# Redesigning a nanobody against an Omnitrophota RNA-binding protein

The target was an RNA-binding protein, or possibly one domain of it, from an unclassified Candidatus Omnitrophota organism.

Target sequence: MTRKKGKKPEEIGLIISQVIKKLDTKTHGSIEEIVQAWHNAVEAKAISHTKPVAIKKNILTIEVDSSTWLYMLSLKKKNTLLKMQKALGKEKIKDIRFRMGEIM

Starting nanobody, numbered sequentially along the chain: QVQLQESGGGLVQAGGSLRLSCAASGRIDSSYDLAWFRQTPGKEREFVAAIKLRDGSTLYADSVKGRLTISRGNAKNTVSLQMNVLKPDDTAVYYCAALSFSGGGQEPYWGQGTQVTVSS

A model of the two together, with the target as the first chain:
Amino acid sequence: MTRKKGKKPEEIGLIISQVIKKLDTKTHGSIEEIVQAWHNAVEAKAISHTKPVAIKKNILTIEVDSSTWLYMLSLKKKNTLLKMQKALGKEKIKDIRFRMGEIM
Amino acid sequence: QVQLQESGGGLVQAGGSLRLSCAASGRIDSSYDLAWFRQTPGKEREFVAAIKLRDGSTLYADSVKGRLTISRGNAKNTVSLQMNVLKPDDTAVYYCAALSFSGGGQEPYWGQGTQVTVSS
């Protein structure tokens, strides 16, 4: 019998992770394509500092873990968007937006 | 509302060392990254290194990894760039930058720059 049913920080973190997987499931027909296209569109170093987290109204949201990465990726956004569109199609991706977030 | 002042540039022979310093003042808090960029004539500014003020974590460009070290300085909101085993390719104007998404924009605050010249 579990006596303490309160949600711990770790359990809240797991819930957020499950929400991310649920978003992946809602786009599951193309999630592998989106992730692979992202990895091919940016330099290898950026991969561990970014995470595709949603695509809504054809806008891909990328979380980044530092203001520095956010700035550098924003400078290259036009070229990165072109690469994503070439891989996925213009009808699937209209824009890329960056926000600060947790990557772990 | 952030002012940045670089210092420590100069002329050095290849294989030598320099330490750059950057002091940030004004409306700066832990949400900022402090970073070094560099620029040679005719080229775009190139990222060198950054440190998060919130937790001290660092990031380096591949071209400088292992030779250049960014760290917090002794004074508040000061960072240093220790530059070792310098190469002629490291010749550039080095700029300190303050970056924050929470400042409402993605435009960095820039310092005036300090020249580093590495002779062979």

Nothing was tested at the bench; all structures and effects on binding are model predictions.

## CDR3 and the target's helix

The first trial changed the nanobody's Phe101 to Gly and Gln106 to Leu, both in CDR3. The modelled interaction got stronger, making this the current lead. Phe101 had rested on the target's Met100 and Gln106 had hydrogen-bonded to its Ser74, whereas the new residues only brushed the surface. Elsewhere, the binder's Asp33 gained hydrogen bonds to target Ser67, and its Leu99 reached target Thr68. The loop may have settled better against this helix, though neither replacement can be credited alone.

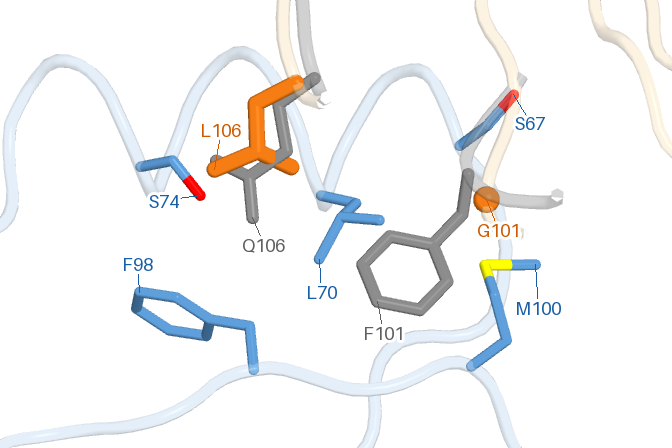
Phe101 to Gly and Gln106 to Leu near target Ser67, Leu70, Ser74 and Met100, with old side chains gray, new ones orange and the target blue. Only one of the repeated predictions is pictured each time, with dashes for its possible hydrogen bonds; the text follows the consensus of the predictions, so the two can differ.

Next came Leu59 to Tyr in CDR2 and Leu99 to Phe in CDR3. Predicted affinity was far lower, and the model could not place the nanobody reliably. Leu59 had lain against the target's Trp69, and Leu99 against its Ser67, Thr68 and Tyr71. Rigid rings may have fitted poorly in one or both spots.

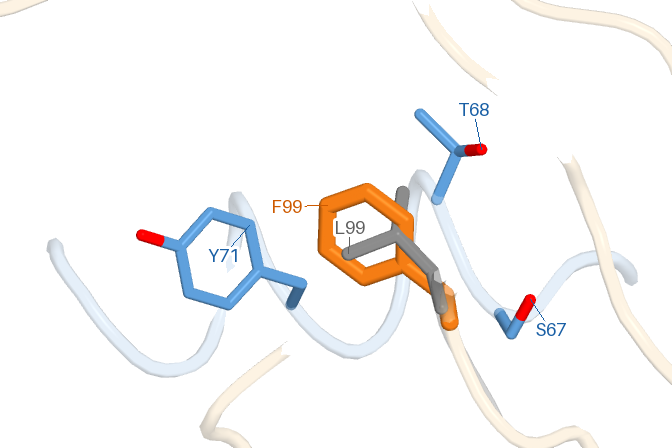
Leu99 to Phe, overlaid on the earlier pose, with target Ser67, Thr68 and Tyr71.

Pairing Leu99 to Phe with Gly105 to Tyr was predicted to impair binding. The nanobody docked differently, with Phe99 on the target's Thr68, Tyr71 and Met72 but no longer its Ser67. Gly105 had made no lasting contact, while Tyr105 spread over a patch including target Val42, Trp69 and Leu73 and hydrogen-bonded to Glu43 and Thr80. These extra contacts apparently did not compensate for leaving the original arrangement.

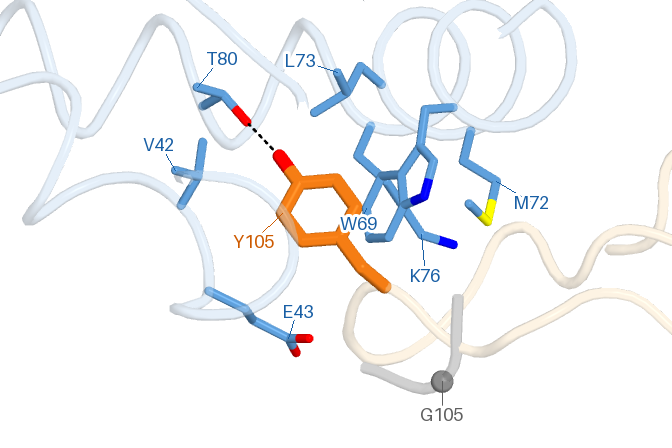
Gly105 to Tyr, with the old binder overlaid on the new pose, among target Val42, Glu43, Trp69, Leu73 and Thr80.

With Ser31 to Arg in CDR1 alongside Leu99 to Phe, the modelled interaction got much weaker. No dependable pose emerged. Ser31 had only grazed the target's Ser67, so suspicion fell more on disturbing the closely packed Leu99.

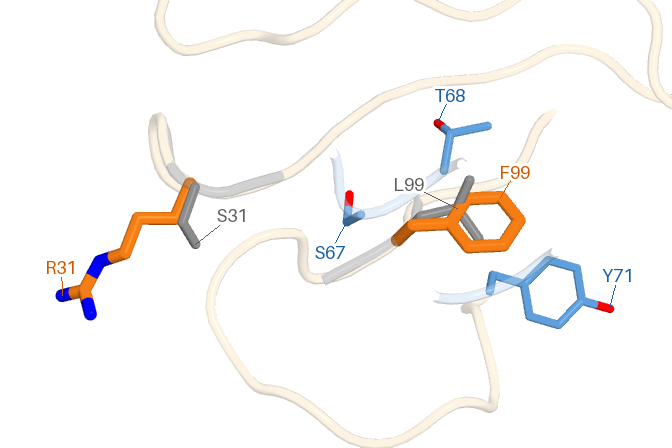
Leu99 to Phe and Ser31 to Arg, overlaid on the earlier pose, with target Ser67, Thr68 and Tyr71.

Leu99 to Asp with Leu106 to Phe was expected to reduce affinity sharply, and the docking became uncertain. Aspartate would put a charge where leucine had covered the target's Tyr71, a plausible cost. Phenylalanine also added bulk where Leu106 had skimmed target Leu70, Tyr71 and Ser74.

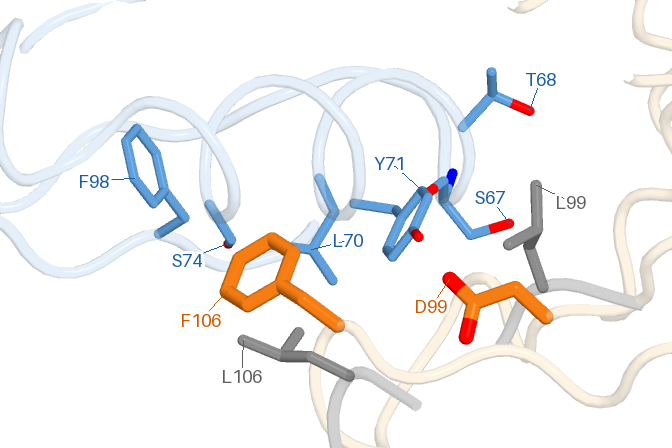
Leu99 to Asp and Leu106 to Phe, overlaid on the earlier pose, with target Ser67, Leu70, Tyr71 and Ser74.

Another trial combined Leu99 to Phe with Ser100 to Leu. Predicted affinity was again far lower, with no credible placement. The binder's Ser100 had made only faint contact with target Ser67 and Leu70, so the recurring loss of Leu99 looked the likelier cause.

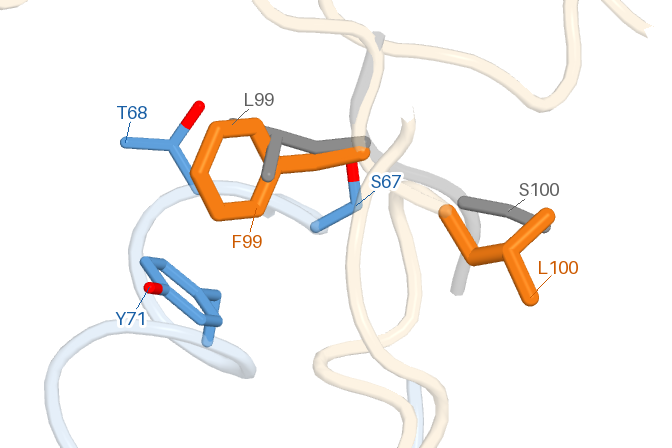
Leu99 to Phe and Ser100 to Leu, overlaid on the earlier pose, with target Ser67, Thr68 and Tyr71.

## CDR1 and CDR3 around the target's Ser67

Changing Asp33 to Gln in CDR1 and Pro108 to Met in CDR3 was predicted to impair binding severely. The complex could not be modelled with confidence. Asp33 had hydrogen-bonded to the target's Ser67 and Thr68, and Pro108 had sat against its Tyr71. A short, negative side chain suits the exposed backbone NH groups at the start of a helix, a role that longer, neutral glutamine may fill poorly.

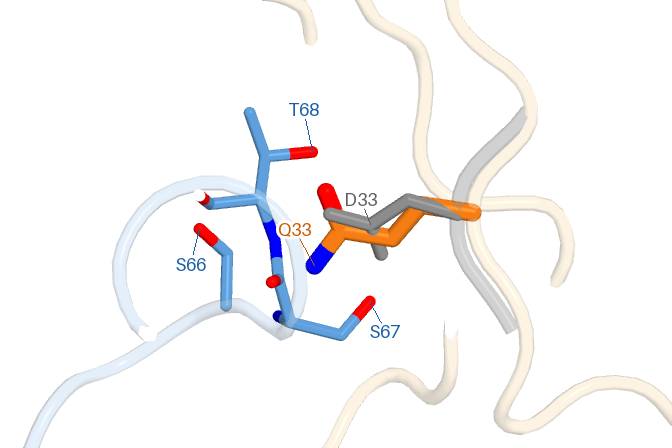
Asp33 to Gln, overlaid on the earlier pose, with target Ser66, Ser67 and Thr68.

When Ser100 to Leu was joined by Gly105 to Tyr, the modelled interaction got weaker. Leu100 merely brushed the target's Ser67, and Tyr105, like the glycine, found no stable partner. The binder's Gly101 gained a backbone hydrogen bond to Ser67, while Asp33 lost the two it had acquired in the first trial. This exchange did not clearly explain the decline.

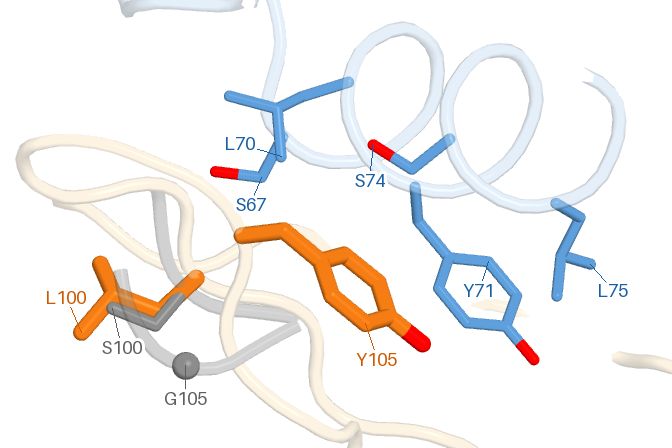
Ser100 to Leu and Gly105 to Tyr near target Ser67, Leu70, Tyr71 and Ser74.

Tyr32 to Asn plus Leu106 to Ala left predicted affinity much lower and the pose unresolved. Tyr32 had lightly touched the target's Ser67, and Leu106 its Leu70, Tyr71 and Ser74. Such slight contacts hardly explained the drop, though the larger side chains may have supported the loops.

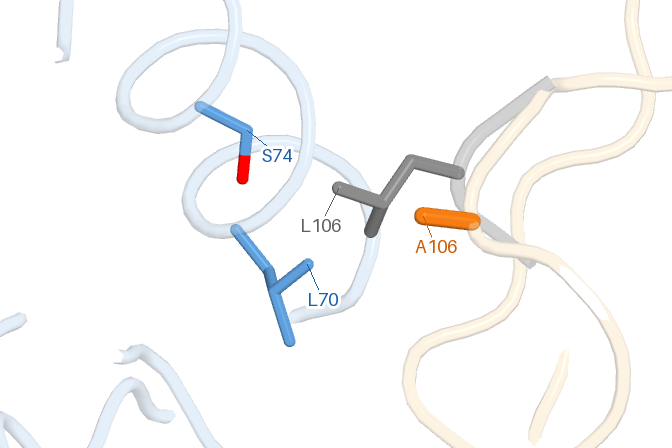
Leu106 to Ala beside target Leu70 and Ser74.

Tyr32 to Thr with Leu99 to His was expected to reduce affinity greatly. The model settled on no trustworthy arrangement. Besides the loss of the CDR1 ring near target Ser67, a polar imidazole now stood in for leucine's nonpolar packing on target Thr68 and Tyr71.

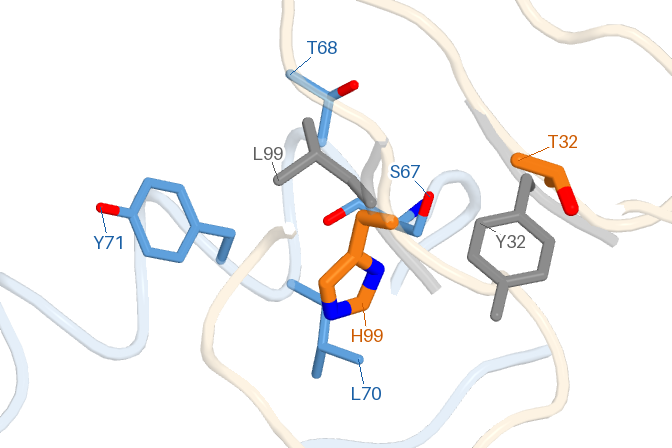
Leu99 to His and Tyr32 to Thr, overlaid on the earlier pose, with target Ser67, Thr68, Leu70 and Tyr71.

The modelled interaction also got far weaker with Leu59 to His and Leu99 to Tyr, leaving the binding mode in doubt. Both leucines had met aromatic target residues, Trp69 and Tyr71 respectively, and larger or more polar replacements may have matched those surfaces badly.

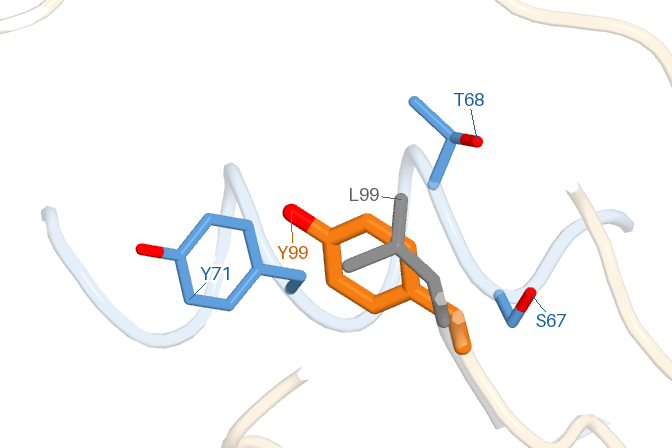
Leu99 to Tyr, overlaid on the earlier pose, with target Ser67, Thr68 and Tyr71.

## CDR3 between the helix and the Met100 strand

Ser100 to Arg and Gly101 to Phe were together predicted to impair binding heavily. No convincing pose remained. The two small residues had lain lightly against the target's Ser67 and Leu70, with Gly101 also near its Met100. Phe101 had been accommodated in the starting design, so any crowding probably depended on its neighbours.

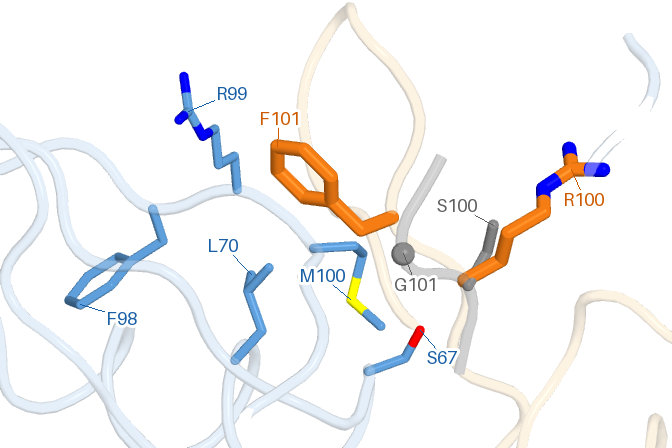
Ser100 to Arg and Gly101 to Phe near target Ser67, Leu70, Phe98 and Met100.

After Tyr32 to Met and Gly101 to His, predicted affinity was far lower. His101 leaned on the target's Met100 and bonded to its Ser67 through the backbone, but Met32 lost tyrosine's light contact. The nanobody shifted, and its Asp33 and Leu99 both gave up hydrogen bonds to Ser67. Reaching the strand may have compromised the fit on the helix.

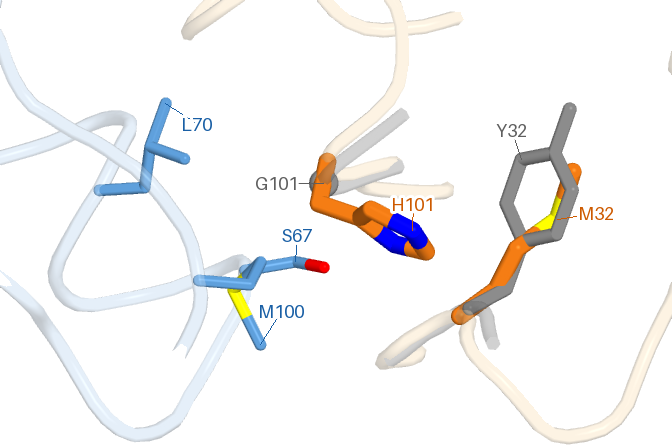
Gly101 to His and Tyr32 to Met with target Ser67, Leu70 and Met100.

Asp33 to Ser with Gly101 to Tyr made the modelled interaction much weaker, and the placement was unreliable. Serine lacks the charge and reach that aspartate had brought to the target's Ser67 and Thr68, while tyrosine added a ring between helix and strand. Either could have been responsible.

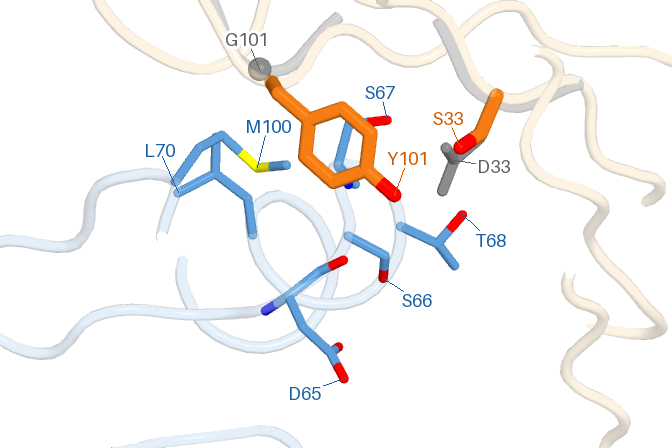
Asp33 to Ser and Gly101 to Tyr, overlaid on the earlier pose, with target Ser67, Thr68, Leu70 and Met100.

## The CDR loops along Ser67 and Tyr71

Ser100 to Leu with Pro108 to Thr was expected to enhance affinity, and this design became the current lead. Leu100 only skimmed the target's Ser67. Thr108 kept proline's contact with target Tyr71, and the binder's Leu106 now packed there too. Gly101 gained a backbone hydrogen bond to Ser67, while Asp33 and Leu99 lost some bonding to it. Because Leu100 had also appeared in less favorable designs, one possibility is that removing proline's constraint let the loop wrap around Tyr71.

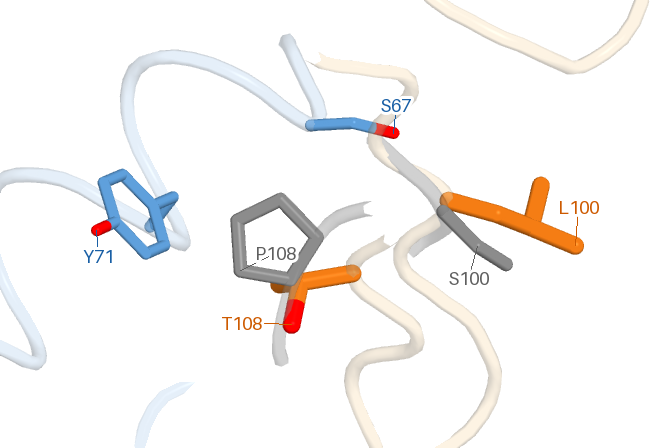
Ser100 to Leu and Pro108 to Thr with target Ser67 and Tyr71.

On that background, Gly101 to Phe and Ser102 to Val gave a far lower predicted affinity and no well-defined pose. Gly101 had bonded to the target's Ser67, and Ser102 had grazed its Met100. A ring followed by a branched side chain may have restricted the backbone shape needed here.

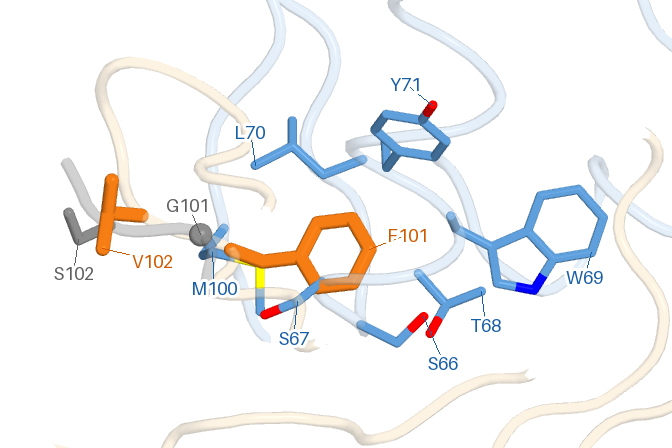
Gly101 to Phe and Ser102 to Val, overlaid on the earlier pose, with target Ser67, Leu70 and Met100.

Ser31 to Arg with Gly105 to Tyr was predicted to improve binding, and both were carried into the current lead. Like their predecessors, they made only glancing contact, with target Ser67 and Leu70 respectively. The new feature was a backbone-to-backbone hydrogen bond between the binder's Gly103 and the target's Met100, suggesting an indirect effect on loop shape. Both replacements had appeared in weaker designs, so context seemed to matter.

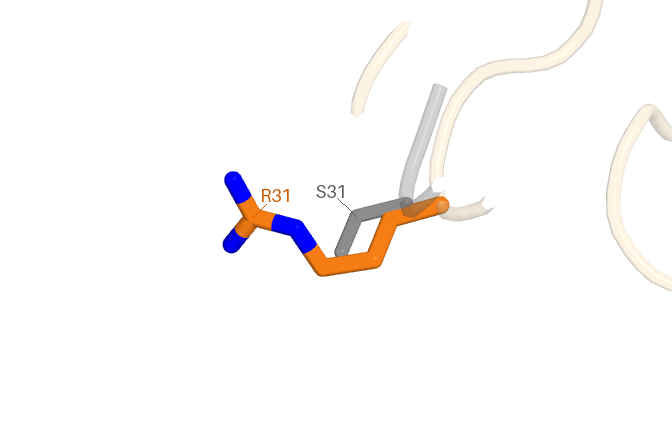
Ser31 to Arg, with no target residue close enough to be drawn.

With Leu99 to Tyr and Leu100 to Ala, the modelled interaction got much weaker. Tyr99 kept leucine's three target partners and added a hydrogen bond to Thr68, while Ala100 still brushed target Ser67. The binder's Leu106 gained contact with Ser67, but its Thr108 came away from target Tyr71. The loop may have been displaced, although these changes only partly explain so large a loss.

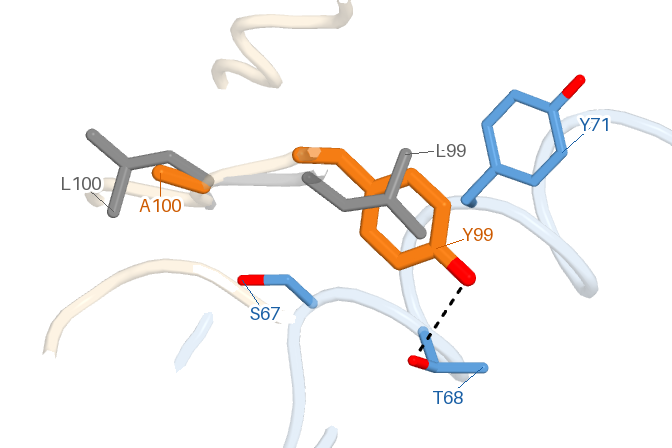
Leu99 to Tyr and Leu100 to Ala with target Ser67, Thr68 and Tyr71.

## What the target wants from a binder

The best design overall carried Arg31, Leu100, Gly101, Tyr105, Leu106 and Thr108. Its interface was modelled confidently, and its predicted affinity was far higher than at the start.

Final sequence: QVQLQESGGGLVQAGGSLRLSCAASGRIDSRYDLAWFRQTPGKEREFVAAIKLRDGSTLYADSVKGRLTISRGNAKNTVSLQMNVLKPDDTAVYYCAALLGSGGYLETYWGQGTQVTVSS

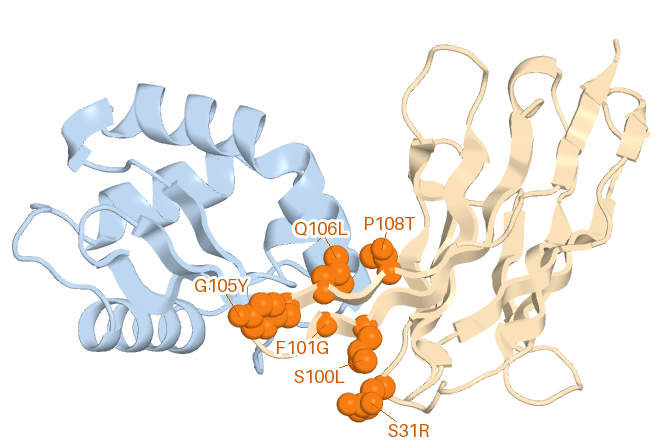
The final complex, with the target pale blue, the binder pale orange and the changed side chains as orange spheres.

The predictions favor a binder centred on the target's Ser67 to Met72 helix. At its start, they favor the short, acidic Asp33 bonding to Ser67 and Thr68, with Leu99 packed alongside. The target's Tyr71 was enclosed by the binder's Phe37, Leu99, Leu106, Thr108 and Trp110, a largely nonpolar group. Toward the Met100 strand, the predictions favor a compact loop that bonds through the backbones of Gly101 and Gly103.

Other contacts persisted without being tested. The binder's Phe47 and Ala50 covered target Thr68, its Lys52 bonded to the backbone of target Asp65, and its Tyr60 and Asp62 held target Lys45 by a hydrogen bond and a salt bridge.

The predictions argue against aromatic or charged residues at binder position 99, rings at 101, and replacing Tyr32, Asp33 or the Leu59 that lay on target Trp69. Since replacements always came in pairs, these warnings are inferences. Overall, the model favored closer CDR3 contact within the existing pose over extra contacts that came with moving the nanobody.